# Reshaping a minibinder against a DUF4143 protein

The target is a DUF4143 domain-containing protein from unclassified candidate division NC10, or possibly one domain of it.

Target sequence: MELKAYQAYRNPELDIRYWRTSTGMEVDFILGEMDVALEIKGARRVHEGDLKGLTALLTEHKAKHPLLISLEREPRKIGAKVRALPWEMFLRELWSGALGV

Starting minibinder: GGYTFFSQDGDDFLAAYYDESSNKLVVLRRRRDRLRLSFYRNPSLEESERIARELADNPVEVRRIP

The two are predicted to dock like this:
Amino acid sequence: MELKAYQAYRNPELDIRYWRTSTGMEVDFILGEMDVALEIKGARRVHEGDLKGLTALLTEHKAKHPLLISLEREPRKIGAKVRALPWEMFLRELWSGALGV
Amino acid sequence: GGYTFFSQDGDDFLAAYYDESSNKLVVLRRRRDRLRLSFYRNPSLEESERIARELADNPVEVRRIP
Repeated sequence: MELKAYQAYRNPELDIRYWRTSTGMEVDFILGEMDVALEIKGARRVHEGDLKGLTALLTEHKAKHPLLISLEREPRKIGAKVRALPWEMFLRELWSGALGV
Repeated sequence: GGYTFFSQDGDDFLAAYYDESSNKLVVLRRRRDRLRLSFYRNPSLEESERIARELADNPVEVRRIP
């Protein structure tokens, strides 16, 4: 997976995992010790229905940065605990170290 | 600051960020059911734009980010 290249270059100790339940709920990537939980959509608008995987994950884990990445232009909170981020802001936060990974 | 490169074809997209201070390029790419995040070592801005255009299915939008 392409995140292995990021891991080797910037943070060789970073764990990158895939999260899925037996019922088919998924989160695209888990970085670190549940530091970042990423769901990534190619949508210009996201809705609370897009939070199913992250919501399921958050019932079982305390992710520091539960993120829904999308093509929207402005960051916002969606649901109680999730940051919906524009993809460009996510990439800048990732490279700057703002996400701790 | 840096430059973003963006291209979209339906639900598929290429979204990339080139950081001027470090000369690093990160590319987020979705194709069908596959999501990939790649990085490239020490490309120039010109090389970064070429990489984005070669990976994209559609014309690439380039934007400066302060």

None of these binders was made or tested, so every structure and binding effect described here is a prediction.

## Design 1: A16F

Changing the binder's A16 to phenylalanine lowered predicted affinity. The alanine, on the second strand, had only grazed the target's W87 and L91, and the variant could not be placed reliably. Side chains alternate sides along a strand, so this one may have pointed mostly into the binder, with little room for a ring. The starting design remained the running best.

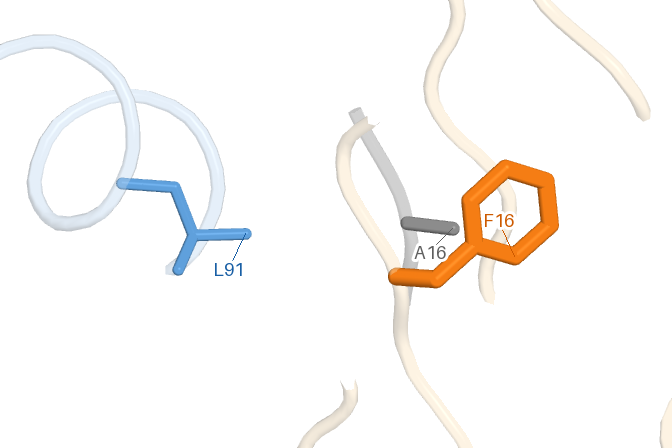
A16F near the target's L91, with the old side chain in gray, the new one in orange and the target in blue. These views use one predicted model apiece and draw its polar contacts as dashes; a bond that most other predictions lack is treated as absent in the text.

## Design 2: T4D, K24W, F39I

Together, T4D, K24W and F39I were computed to be unfavorable, and were dropped. The binder's T4 had rested on the target's W87, K24 on the target's W95, and F39 on both the target's Y9 and W95. The model found no dependable arrangement afterward. A negative charge beside a tryptophan or the loss of a broad ring could have hurt, but the changes were not separated.

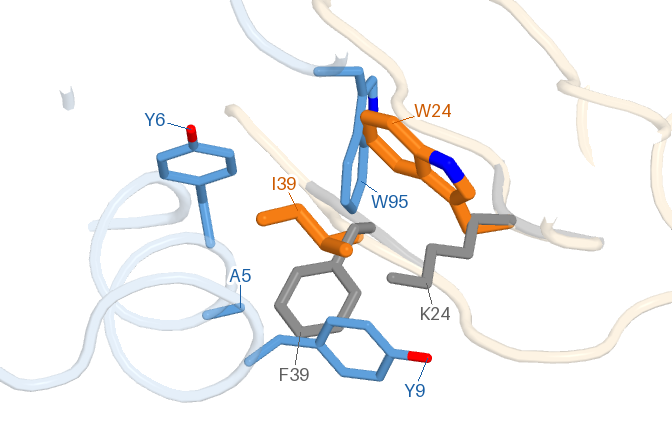
F39I and K24W, laid onto the earlier pose, with the target's A5, Y6, Y9 and W95.

## Design 3: A16K, L35F, F39L

The combination of A16K, L35F and F39L gave a predicted loss. On the binder's fourth strand, L35 had lain against the target's D28 and F29, and F39 against the target's Y9 and W95. One grew and the other shrank, while the possibly cramped position 16 took on a long, charged side chain. With the resulting pose uncertain, any of them could have been responsible.

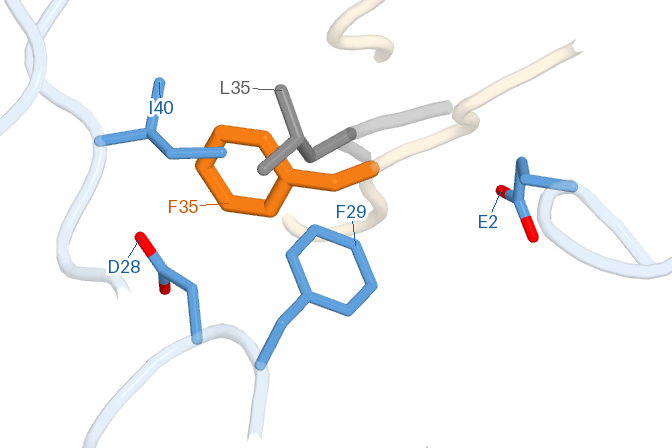
L35F beside the target's E2, D28, F29 and I40.

## Design 4: A15F, A16W, F39D

With A15F, A16W and F39D, the binder was less likely to bind, by the model. Its A15 had touched the target's W87, and no clear binding geometry emerged for the variant. Tryptophan may have crowded position 16, and aspartate was a poor chemical substitute for a ring lying against the target's Y9 and W95. Those changes could have masked any effect of A15F.

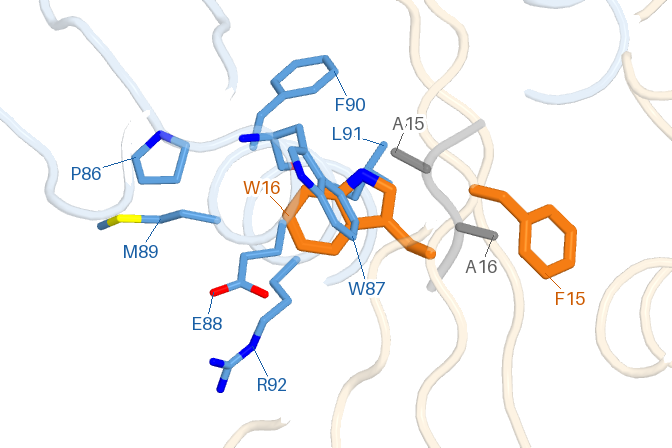
A16W and A15F, laid onto the earlier pose, near the target's W87, F90, L91 and R92.

## Design 5: P43V

P43V was predicted to be harmless, though no real improvement. Neither proline nor valine at this binder loop position kept a steady contact with the target. The binder's F39 did shift from the target's Y9 to N11 and L14, apparently an even trade. The starting design stayed the running best.

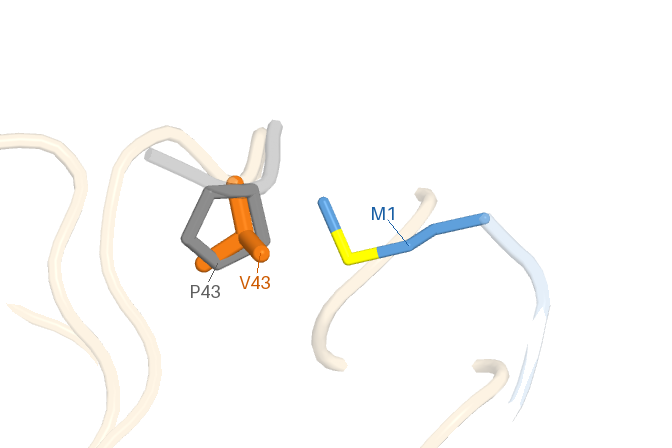
P43V and the target's M1, with the old binder laid onto the new pose.

## Design 6: Y17W, K24E, R41P

Predicted affinity was lower with Y17W, K24E and R41P. The binder's Y17 had leaned on the target's L91 and R92, K24 on the target's W95, and R41 on the target's Y9. The model could not settle on a pose for the variant. Proline lacks the backbone NH that pairs strands, so R41P may have disturbed the sheet, although the charge reversal and the larger ring were also suspects.

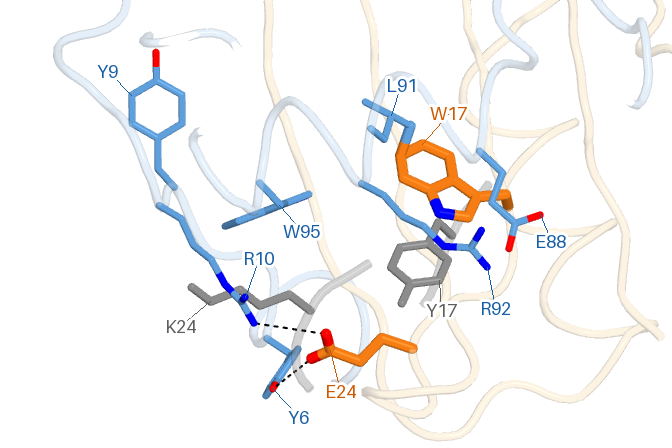
Y17W and K24E among the target's Y9, R10, L91, R92 and W95.

## Design 7: Y17F, R30I, R41W

Y17F, R30I and R41W were predicted to be harmful as a set. The binder lost the hydroxyl from its ring against the target's L91 and R92, an arginine that brushed the target's D28 and I40, and another that lay on the target's Y9. All the replacements were more hydrophobic, but that alone was evidently not enough. No trustworthy complex was available to show what went amiss.

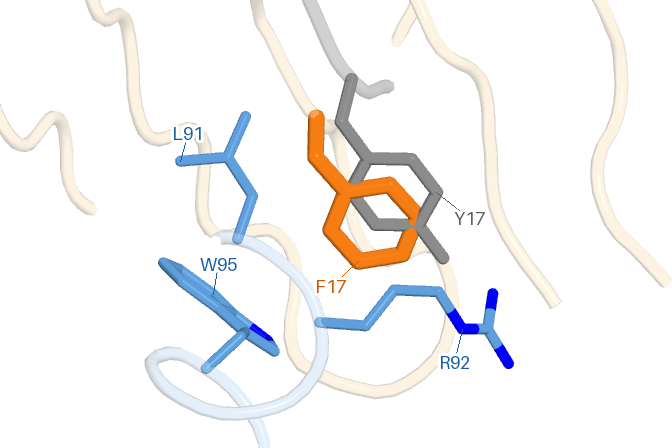
Y17F next to the target's L91, R92 and W95.

## Design 8: A15Y

A15Y produced a predicted gain. The small alanine on the binder's second strand had reached only the target's W87, whereas tyrosine kept that contact and extended to the target's L71. The ring probably filled spare room on a hydrophobic patch that the binder's F6 also covered. The binder's F39 slipped off the target's Y9, but the balance was favorable, and this design became the running best.

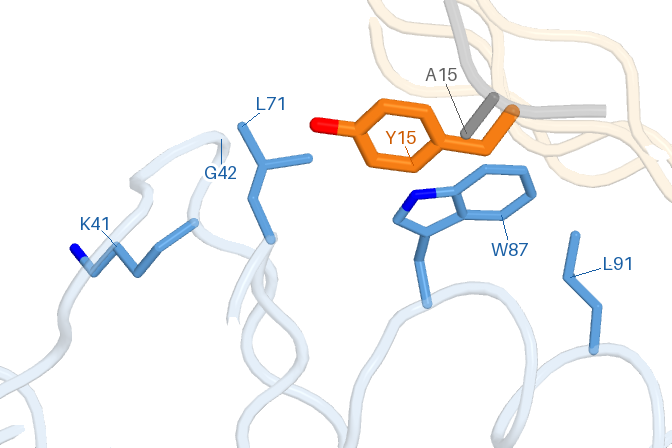
A15Y with the target's K41, G42, L71, W87 and L91.

## Design 9: L35M

L35M alone made predicted affinity much lower. In the running best, the binder's L35 nestled against the target's D28, F29 and I40, and with methionine the model no longer placed the binder convincingly. Methionine is similar in size and also hydrophobic, but unbranched and more flexible. The site therefore seemed to depend on leucine's shape, which would also fit the earlier loss with a set containing L35F.

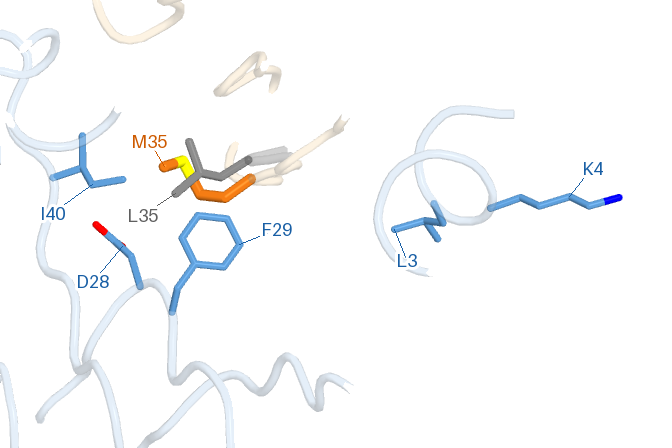
L35M near the target's L3, K4, D28, F29 and I40.

## Design 10: F6L, V26G, D33Y

A large predicted loss followed F6L, V26G and D33Y. The binder's F6 had covered the target's L71 and W87, and V26 had sat against the target's L91 and W95, while the loop residue D33 had no lasting partner. The new pose was unresolved. Trimming hydrophobic side chains was a plausible cause, especially as glycine also tends to weaken strands. The A15Y design remained the running best.

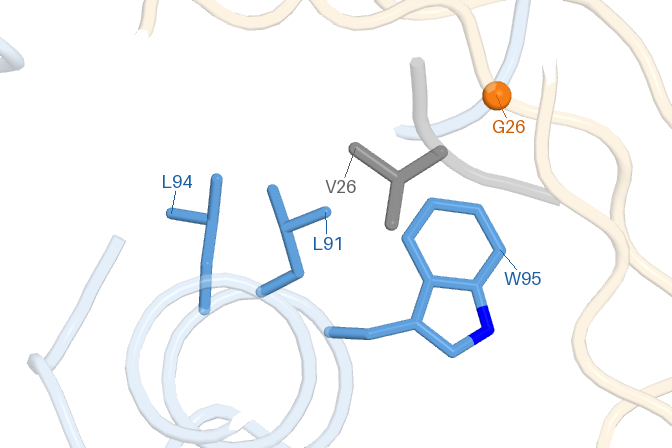
V26G, laid onto the earlier pose, facing the target's L91, L94 and W95.

## Design 11: Y15F, Y17W

The pair Y15F and Y17W was computed to be favorable and became the running best. The binder's F15 met the target's L71 and W87 just as tyrosine had, suggesting that the hydroxyl was dispensable there. Its W17 likewise kept the target's L91 and R92. Since the partners were unchanged, the contacts did not explain the gain or show which change supplied it.

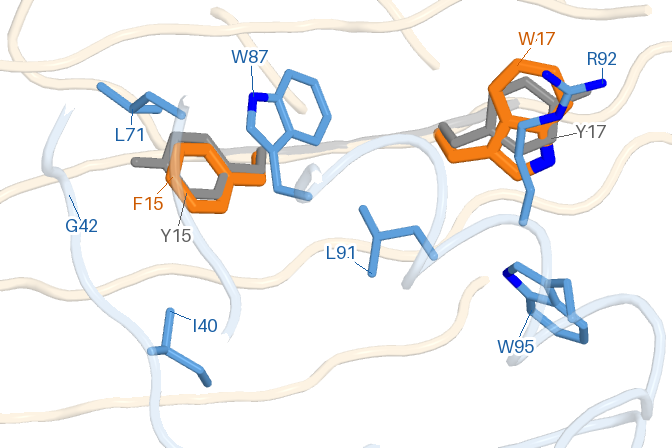
Y15F and Y17W with the target's L71, W87, L91, R92 and W95.

## Design 12: K24L, V26K, R34Y

K24L, V26K and R34Y left the binder far less likely to bind, by the model, and were discarded. Its K24 had been touching the target's Y9 and W95, V26 the target's L91 and W95, and R34 nothing consistently. Burying a lysine charge at position 26 would be expected to be costly. That remained an inference, because the changes came together and yielded no reliable pose.

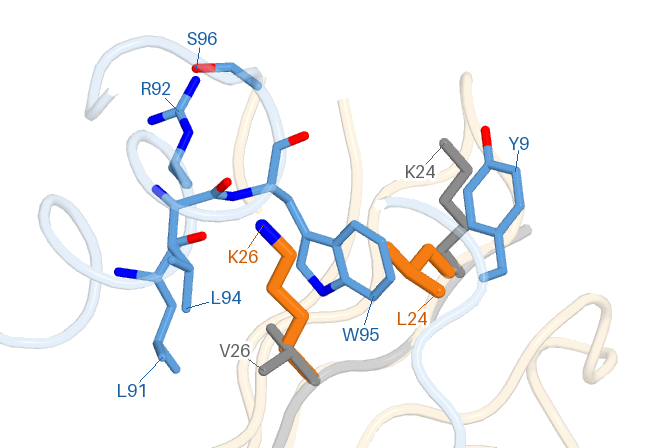
V26K and K24L, laid onto the earlier pose, near the target's Y9, L91, L94 and W95.

## Design 13: W17Y, V26I, D57P

Predicted affinity was much higher with W17Y, V26I and D57P. The binder's restored Y17 kept the target's L91 and R92 and added W95. On the third strand, I26 lay against the target's L94 and W95, where valine had met L91 and W95. Neither aspartate nor proline at loop position 57 held on to the target.

Elsewhere, the binder's F39 left the target's W95 and picked up N11. The binder's I65 settled against the target's R92, and P66 formed a backbone hydrogen bond to that same arginine. A closer fit along the target's C-terminal helix may explain the gain, though no single change could be credited. All three were carried into the new running best.

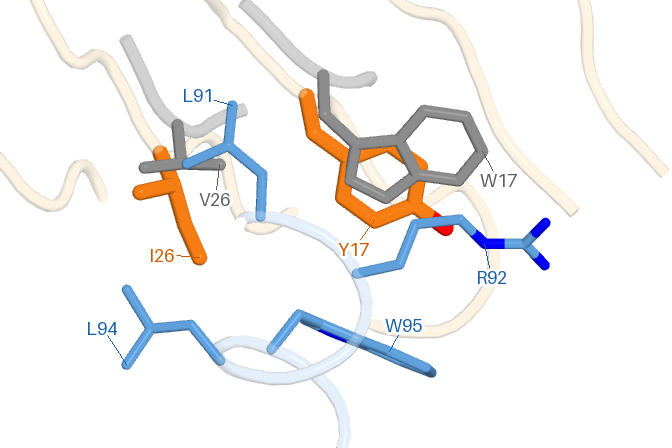
W17Y and V26I against the target's L91, R92, L94 and W95.

## Design 14: F5L, Y17R

F5L with Y17R was computed to be strongly unfavorable. The binder's F5 had made only glancing contact with the target's W87, but Y17 had spanned the target's L91, R92 and W95. Arginine removed that ring and could have been repelled by the target's R92, while F5L may have loosened the binder's own core. The predicted complex was too uncertain to decide between them.

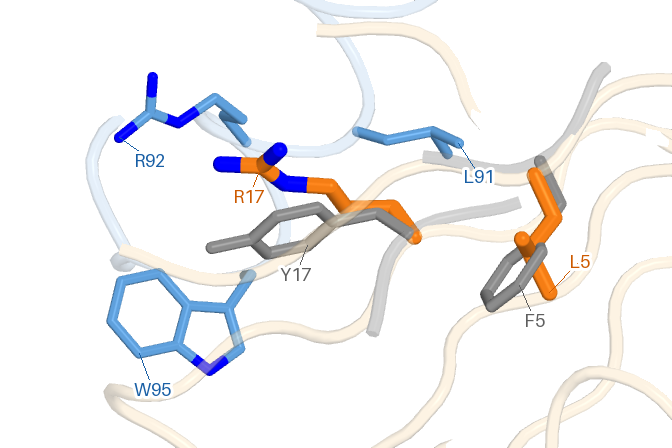
Y17R and F5L, laid onto the earlier pose, with the target's L91, R92 and W95.

## Design 15: Q8Y, Y17W

Making Q8Y and Y17W together was predicted to be very harmful. On the binder's first strand, Q8 had hydrogen bonded to the backbone of the target's G42, whereas tyrosine bonded to the target's R44 instead. The binder's W17 kept the target's L91 and R92 but missed W95.

The binder also lost its F13 contact with the target's G42, its I26 contact with the target's L94, and its S22 hydrogen bond to the target's W95. Y17W had been part of a gain in design 11, so the cost may have come from Q8Y, or from tryptophan fitting less well beside the binder's I26. Neither change was kept.

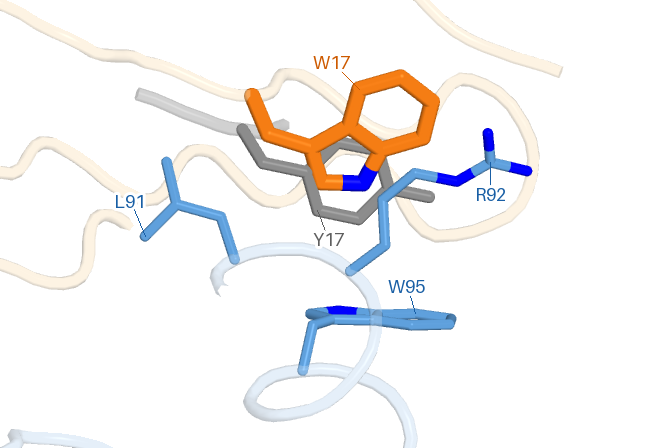
Y17W beside the target's L91, R92 and W95.

## Design 16: Y17F, I65V

Y17F and I65V brought a predicted loss. The binder's F17 still touched the target's L91, R92 and W95, and V65 on the fifth strand still touched the target's R92. However, the binder's I26 came away from the target's L94. Removing a hydroxyl and a methyl group may have slackened the fit along the helix, though their separate effects were unknown.

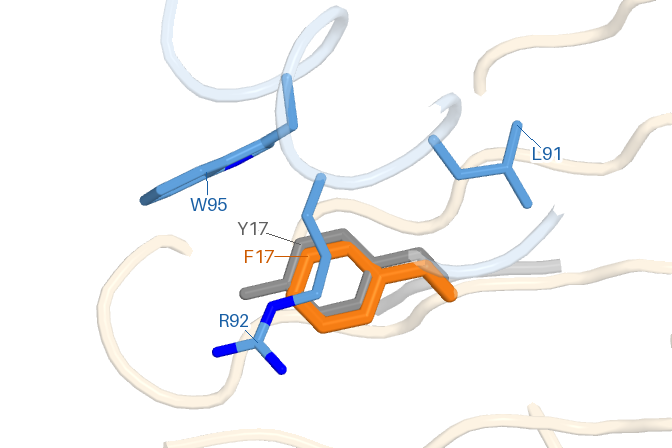
Y17F with the target's L91, R92 and W95.

## Design 17: D19L, E54W

D19L and E54W made predicted affinity far lower. The binder's D19, on the second strand, had both rested against the target's W95 and hydrogen bonded to it. Leucine, whose side chain cannot accept a hydrogen bond, kept no steady contact. Position 54, in the binder's helix, stayed clear of the target before and after.

The binder's F39 also lost the target's N11, and its I65 and P66 lost the target's R92. Removing a polar anchor was the more direct explanation, but an effect of E54W on the fold could not be excluded.

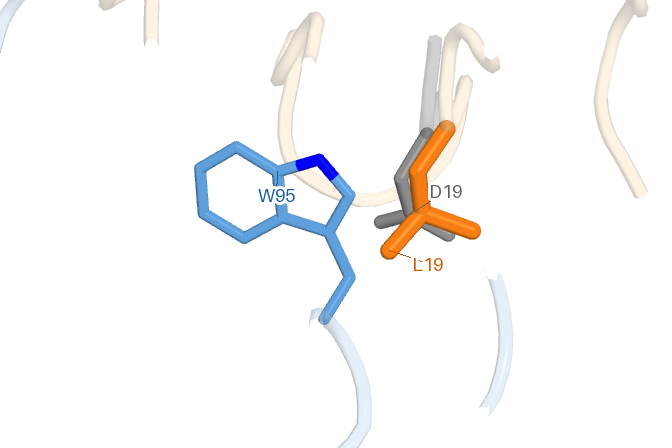
D19L beside the target's W95.

## What this target wants from a binder

Design 13 was the best overall, with much higher predicted affinity than the start and a confidently modelled interface. Its net changes were A15F, V26I and D57P.

Final sequence: GGYTFFSQDGDDFLFAYYDESSNKLIVLRRRRDRLRLSFYRNPSLEESERIARELAPNPVEVRRIP

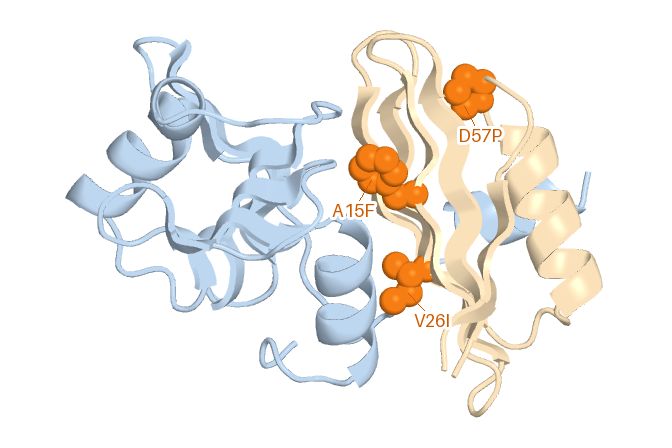
The final complex, with the target in pale blue, the binder in pale orange and the side chains that differ from the start as orange spheres.

The predictions favor a sheet that covers the target's hydrophobic surface with well-fitted side chains. Aromatic rings at binder positions 6 and 15 suit the target's L71 and W87, with T4 alongside. Along the target's C-terminal helix, they favor tyrosine at binder position 17 against L91, R92 and W95, and a branched hydrophobic residue, isoleucine in the best design, at position 26. The binder's F13, L28, L35 and L37 cover the target's F29 and I40 region, with leucine preferred over methionine at 35. The binder's F39 reaches the target's N11, L14 and L94.

The predictions also favor keeping the polar links: binder Q8 to the backbone of the target's G42, binder D19 and S22 to the target's W95, and the backbone of binder P66 to the target's R92, which binder I65 also touches.

They argue against enlarging binder position 16, putting glycine or lysine at 26, placing arginine at 17, or replacing the ring at 39. Much of this evidence came from combined changes. The clearest single-change lessons for predicted affinity were to keep A16 and L35 and to give position 15 a ring.